Substitutions in a minibinder against a bacterial Gcp-like domain-containing protein

The target is a Gcp-like domain-containing protein from bacteria.

Target sequence: MILLLMVNNEITYVGIAEGGIIRRAIEEKREVRRPELLKIIDSLTLPDKISGIIVFRGPGPFTGIRVAVSIANALSYALKIPIVGIKDEKNPEKLLEIGEEKLKKSPMDQILPFYDKEPHITFPKEKSINNKQ

Starting minibinder sequence: DEKEQREQEKFIAEFFLEILEILREYKEKGKSYEEFYKDLKKIKKDMLKAFKKEFGGEDDEEFFEEVLDEFFNYVEDFFEDYKEKKKQ

All structures here were modelled, and every gain or loss in binding is a computational judgment of the predicted interface rather than a measurement.

The first candidate made four substitutions in the binder: R6V, E9L, F16W and D46L. In helix 1, E9 had hydrogen-bonded to target S70 and N73, and F16 had rested against target A74, L75 and A78. R6 and D46 had no stable partners. The predicted loss was large, and the complex could not be modelled reliably. Leucine cannot make glutamate's hydrogen bonds and tryptophan may have been too bulky, so either could have contributed.

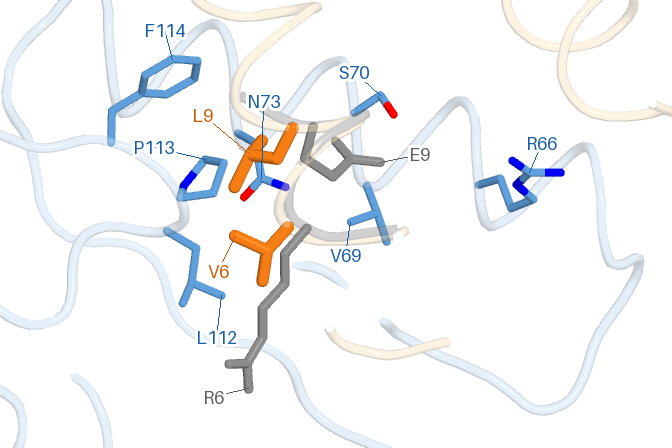
E9L and R6V overlaid on the starting pose near target S70, N73 and L112, with old side chains gray, new ones orange and target residues blue. Here and below, any dashes link polar atoms that lie close in one sampled model; only those that persist from model to model count as bonds in the text.

Returning to the starting design, the next candidate paired F16Y, at the same nonpolar contact, with D46Y, away from the target in helix 2. It ranked far worse and had no dependable binding position. Tyrosine adds only a hydroxyl to phenylalanine, but burying that group among alanines and leucine could be costly. D46Y could not be excluded as a cause.

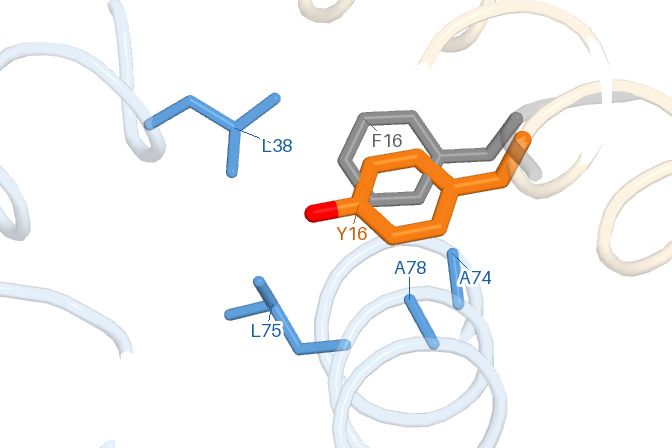
F16Y overlaid on the starting pose beside target L38, A74, L75 and A78.

F11W, A50V, D59E and N73S were tried together. Binder F11 and A50 made no lasting contact, D59 grazed target R66, and binder N73 hydrogen-bonded to target E36. Predicted affinity fell sharply, and the placement became uncertain. Serine may have been too short to reach E36, but these few contacts did not explain so large a change.

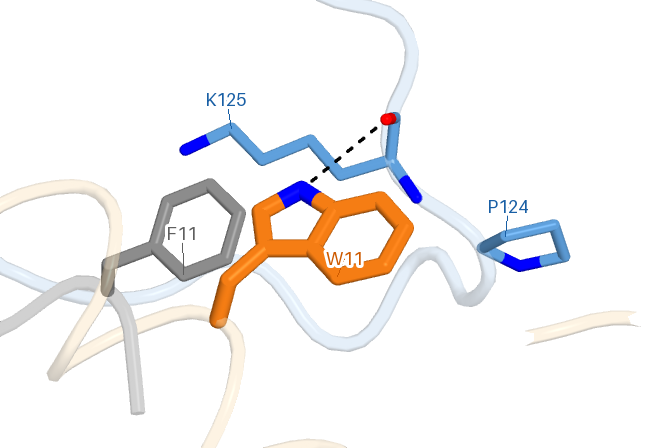
F11W with target P124 and K125.

Another candidate combined E14D, E54V, E66Y and E70Q. E14 had brushed target Y77, E54 had no steady partner, and E66 had formed a salt bridge with target R34. E70 had lain against target E36, L37 and I71 while hydrogen-bonding to the backbone of L37 and L38. The predicted effect was strongly negative, with no trustworthy complex. A carboxylate is well suited to accepting bonds from backbone NH groups, so neutral glutamine may have been a poorer anchor. A bulky tyrosine facing R34 could also have contributed.

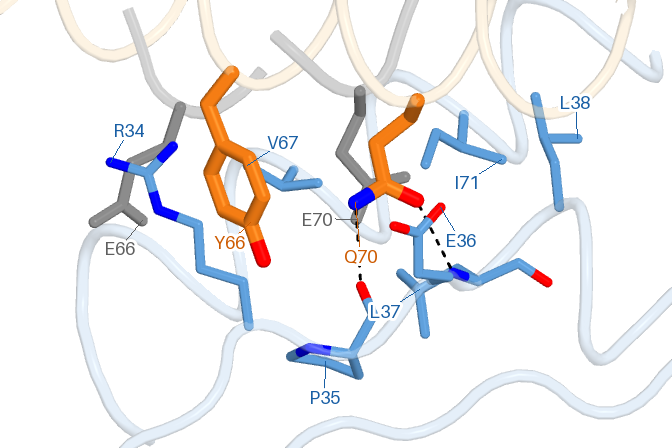
E70Q and E66Y with target R34, E36, L37, L38 and I71.

E66L and D69R both lay in helix 3, where E66 paired with target R34 and D69 had no regular contact. This candidate gave a predicted gain and became the working design. The binder shifted, L66 packed against target R34 and V67, and R69 also met R34, despite their shared positive charge. The added packing may have compensated for the lost salt bridge, though neither substitution was tested alone.

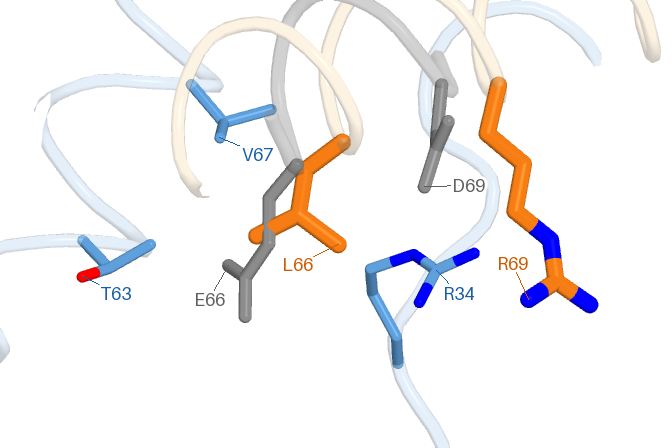
E66L and D69R with target R34, T63 and V67.

D60N and F71L came next. D60 had formed a salt bridge with target R66, and F71 had nestled against target L38, I71 and A74. Predicted affinity decreased greatly, leaving the binder's position unresolved. One substitution removed a charge and the other shrank a central hydrophobic side chain, and this candidate could not separate their effects.

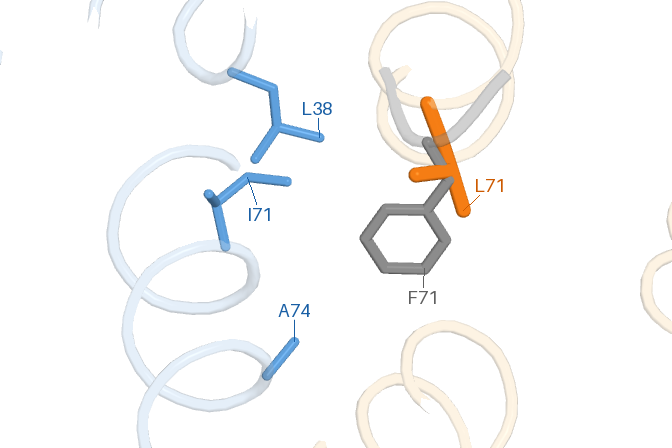
F71L with target L38, I71 and A74.

The following candidate carried E4L, F11Y, A13M and N73T. Binder E4 and F11 had no consistent partners, A13 touched target Y77, and binder N73 was now only lightly in contact with target E36 and K39. It ranked worse. M13 reached target N73 as well as Y77, and T73 packed against target K39, while L4 and Y11 stayed unengaged. The binder also moved and R69 left target R34, which may have offset the new packing.

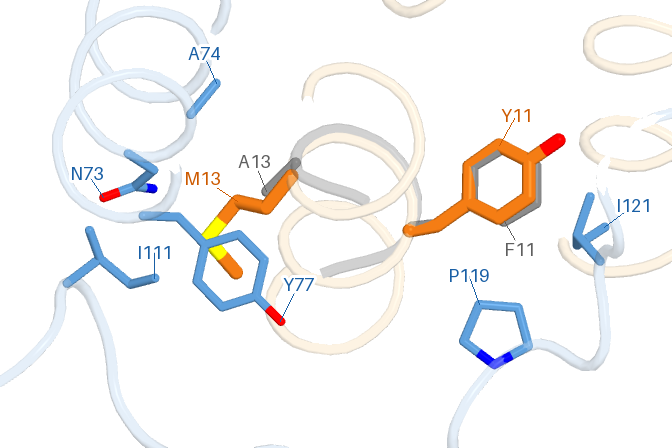
A13M and F11Y near target N73, A74, Y77 and I121, with the earlier binder overlaid on the new pose.

A13Q was then paired with D77M. The alanine had touched target Y77, and the aspartate had formed a salt bridge with target K39. Predicted affinity increased, and both substitutions entered the working design. Q13 packed against target N73 and Y77 and hydrogen-bonded to Q110 and to the backbone of N73 and D109. M77 lay against target K39 and D42. As the binder repositioned, R6 gained a backbone hydrogen bond with target Q110 and Y74 bonded to target D42, while I12 left target S70. Glutamine offers methionine's reach with a polar tip, which plausibly suited this site, although D77M may have shared the credit.

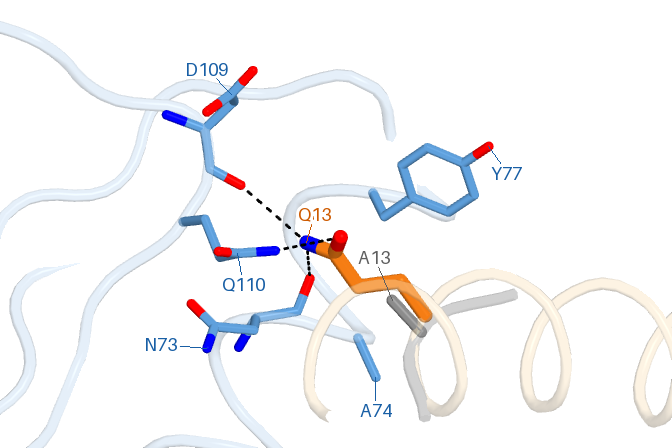
A13Q with target N73, Y77, D109 and Q110.

E9F and K10R altered neighbors in helix 1. E9 had hydrogen-bonded to target S70 and N73 and touched Q110, whereas K10 only skimmed target Y77 and Q110. The result was a predicted loss. F9 spread across target V69, S70, Q110, L112 and P113, and R10 hardly engaged. Glutamate's hydrogen bonds were gone, however, and Q13 lost its hold on target N73. Broader packing apparently did not replace that polar network.

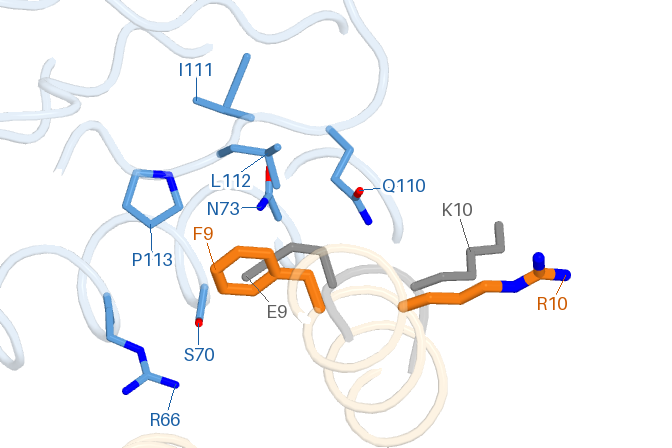
E9F and K10R with target S70, N73, Q110, L112 and P113.

D60N returned, this time with E54R. D60 was still paired with target R66, and E54 made no stable contact. The ranking was essentially unchanged, and the working design was retained. N60 hydrogen-bonded to R66, while R54 found no partner. A neutral polar group therefore seemed sufficient at position 60, which made F71L the likelier cause of the earlier predicted loss with D60N.

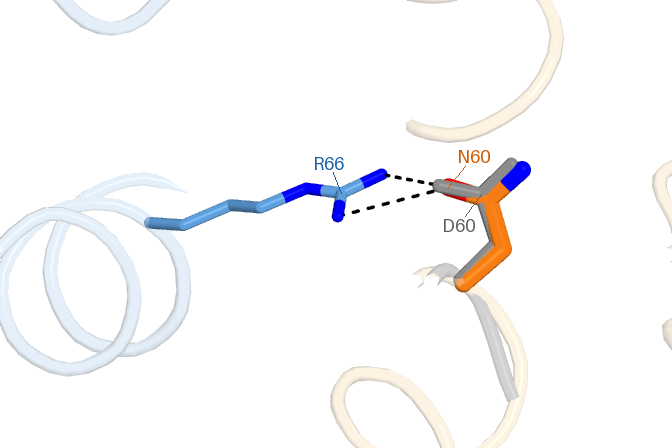
D60N with target R66.

L48M, F63M, E70D and F71M formed the next candidate. L48 was outside the interface, but F63 packed against target R66, V67 and S70, E70 held the backbone of target L37 and L38, and F71 contacted target L38, I71 and A74. A large predicted loss followed, with no credible docking arrangement. Flexible methionines may have filled the space less well than flat rings, and aspartate may have fallen short of the backbone.

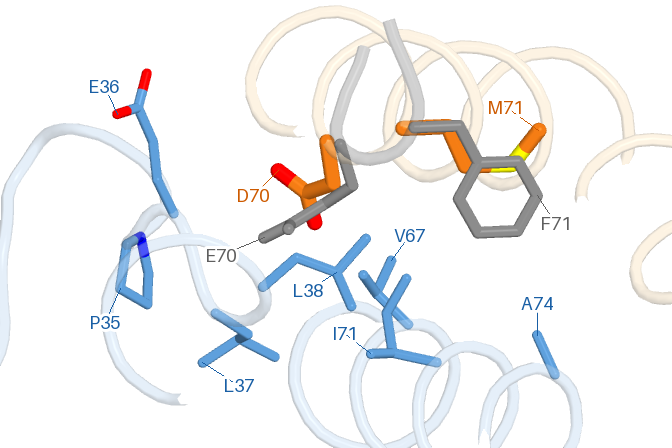
E70D and F71M overlaid on the working design's pose near target L37, L38, I71 and A74.

E14W was combined with Y74A. E14 had leaned on target Y77, while Y74 had covered target L38, K39 and D42 and hydrogen-bonded to D42. This candidate ranked much worse, and its orientation was uncertain. Alanine probably left a gap where the ring had been, though a bulky tryptophan beside Y77 could also have interfered.

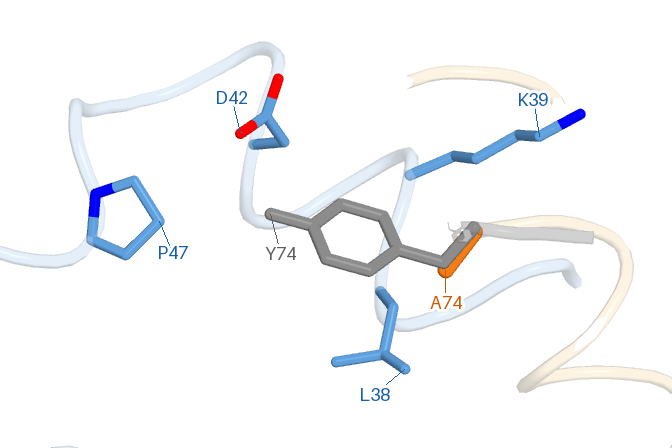
Y74A overlaid on the working design's pose beside target L38, K39, D42 and P47.

Two earlier substitutions, E9F and E70D, were brought together. They replaced the glutamate bonded to target S70 and N73 and the one bonded to the backbone of target L37 and L38. Predicted affinity dropped steeply, and no reliable complex emerged. E9F had previously allowed a defined pose, so suspicion fell on E70D. Aspartate keeps the charge but is one carbon shorter, suggesting that reach mattered at position 70.

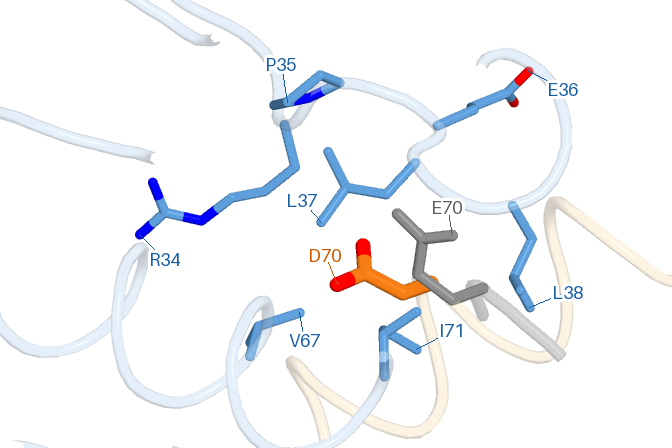
E70D overlaid on the working design's pose near target E36, L37, L38 and I71.

D60S and M77P changed two well-separated sites in helix 3, the salt bridge to target R66 and the packing against target K39 and D42. The predicted effect was negative. S60 only grazed target F123, and P77 kept K39 but not D42. Binder F16 also lost target L38, binder V67 lost target V67, and Y74 lost its hydrogen bond to D42. Serine was probably too short to hold R66 as asparagine had, and proline may have distorted the helix.

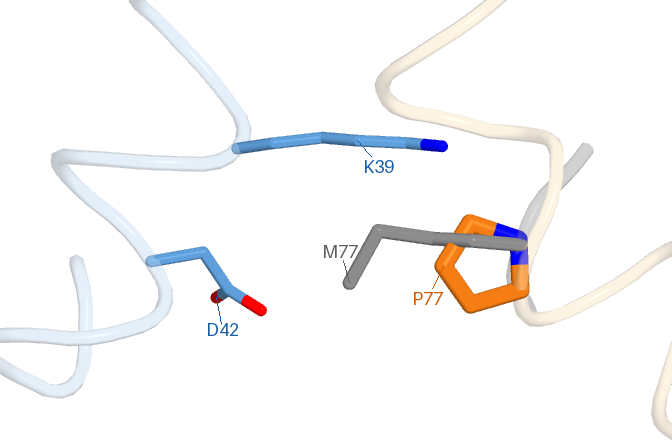
M77P with target K39 and D42.

Q8N and Q13F replaced two glutamines in helix 1. Q8 had hydrogen-bonded to target R66, and Q13 to target N73, D109 and Q110. The predicted loss was severe, and the binder could not be placed with confidence. Asparagine may have been too short to reach R66, while phenylalanine's bulky ring could make none of Q13's hydrogen bonds.

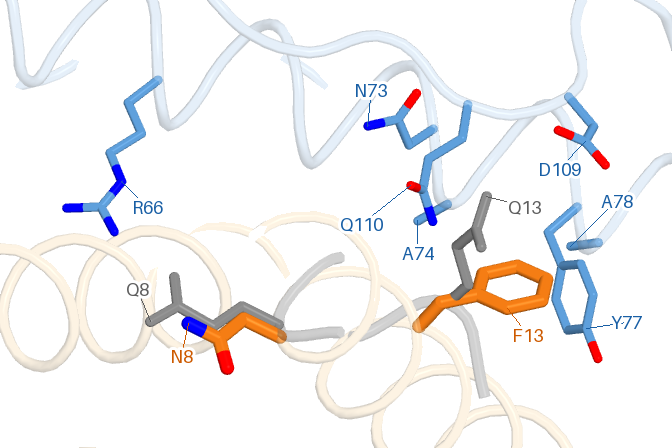
Q13F and Q8N overlaid on the working design's pose near target R66, N73, Y77, D109 and Q110.

The next candidate made F16M and F63V. F16 had contacted target L38, A74, L75 and A78, and F63 had lain across target R66, V67 and S70. It ranked far below the working design, without a dependable pose. Both replacements were hydrophobic, which suggested that the size and shape of at least one ring mattered too.

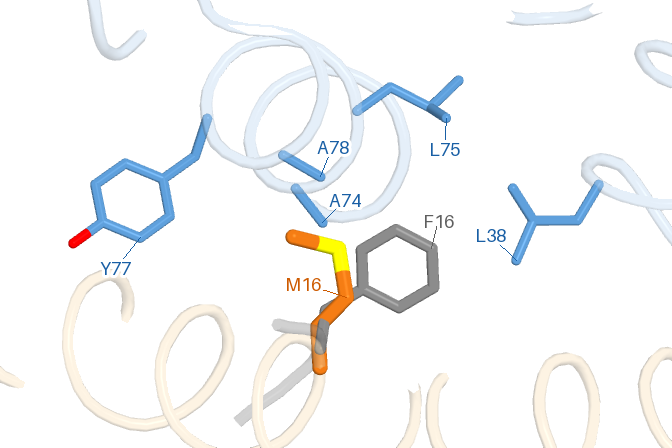
F16M overlaid on the working design's pose beside target L38, A74, L75 and A78.

Q5Y and L66Y introduced tyrosines where Q5 had touched target L112 and Y115 and L66 had touched target R34 and V67. Predicted affinity decreased. Y66 kept the same partners, but Y5 contacted target R66 instead of L112 and Y115, and F16 lost target L38. The larger side chains may have disturbed the fit along helix 1.

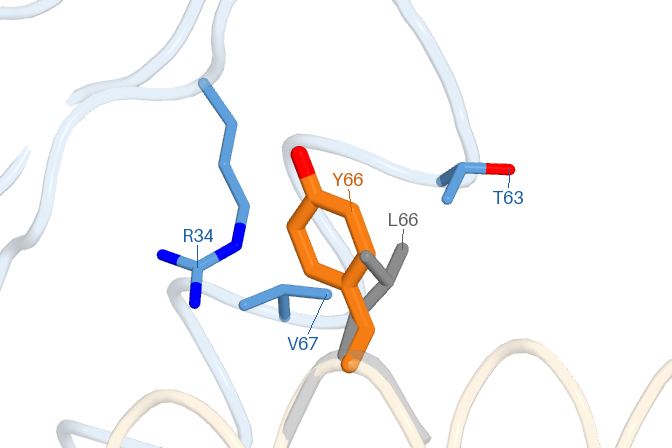
L66Y with target R34, T63 and V67.

Q13V and E70I placed branched hydrophobic residues at two polar sites. Q13 had hydrogen-bonded to target N73, D109 and Q110, and E70 to the backbone of target L37 and L38. The outcome was a large predicted loss, with no convincing placement of the binder. Neither new side chain can form hydrogen bonds, so both helices probably lost an anchor.

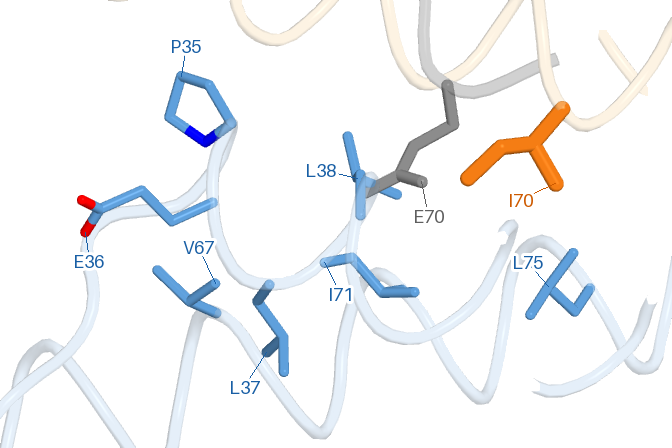
E70I with target E36, L37, L38 and I71.

Q5E, D60N, L66E and F78K were then tested together. Q5 had packed against target L112 and Y115, D60 had paired with target R66, L66 had contacted target R34 and V67, and F78 had scarcely reached target D42. The candidate ranked better and became the working design. E5 kept L112 and hydrogen-bonded to Y115, and N60 hydrogen-bonded to R66. E66 recovered its original salt bridge to R34 while retaining V67. K78 formed a salt bridge with D42, although Y74 lost its hydrogen bond there. Since D60N had appeared neutral before, the new charged side chains were the likelier source of the predicted gain.

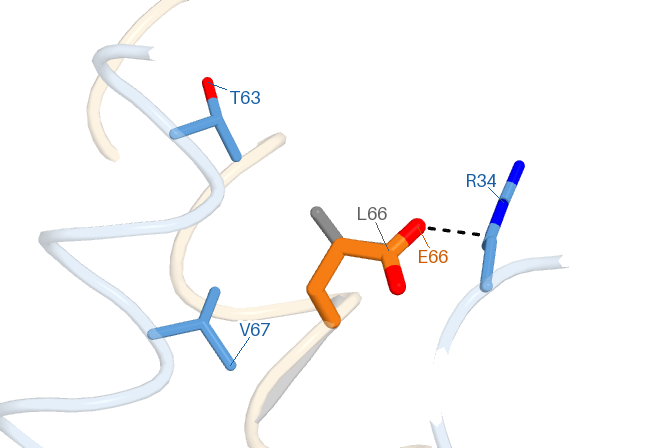
L66E with target R34, T63 and V67.

That candidate was the best overall, ranking far better than the start, with a confidently predicted interface. It carried Q5E, A13Q, D60N, D69R, D77M and F78K, with position 66 back to glutamate.

Final minibinder sequence: DEKEEREQEKFIQEFFLEILEILREYKEKGKSYEEFYKDLKKIKKDMLKAFKKEFGGEDNEEFFEEVLREFFNYVEMKFEDYKEKKKQ

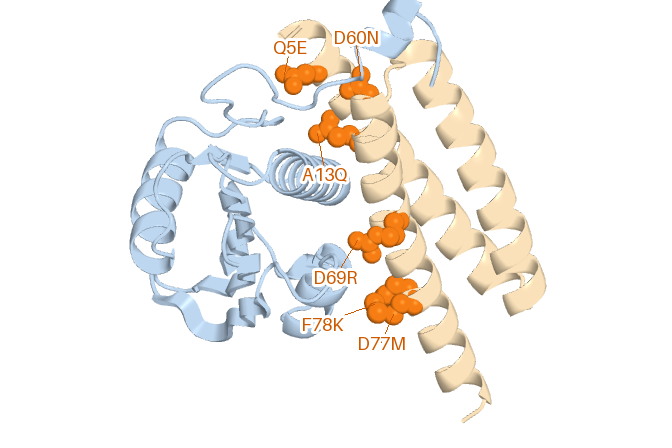
The whole final complex, with the target pale blue, the binder pale orange and the side chains that differ from the start as orange spheres.

The predictions favored a binder with an aromatic core spanning helices 1 and 3: F16 against target L38, A74, L75 and A78, F63 against R66, V67 and S70, F71 against L38, I71 and A74, and Y74 against L38 and D42. Around that core they favored polar side chains with enough reach, especially E70 for the backbone of target L37 and L38, E9 for S70 and N73, and Q13 for N73, D109 and Q110. Target R66 was served by binder Q8 and by either aspartate or asparagine at position 60. At the edges, the best design set E5 against target Y115, E66 and R69 against R34, M77 against K39 and D42, and K78 against D42.

Because substitutions always came in groups, each preference remained an inference. The predictions argued against reshaping the core rings, shortening or neutralizing E70, putting hydrophobic residues at positions 9 and 13 or tyrosine at 66, and introducing proline into helix 3.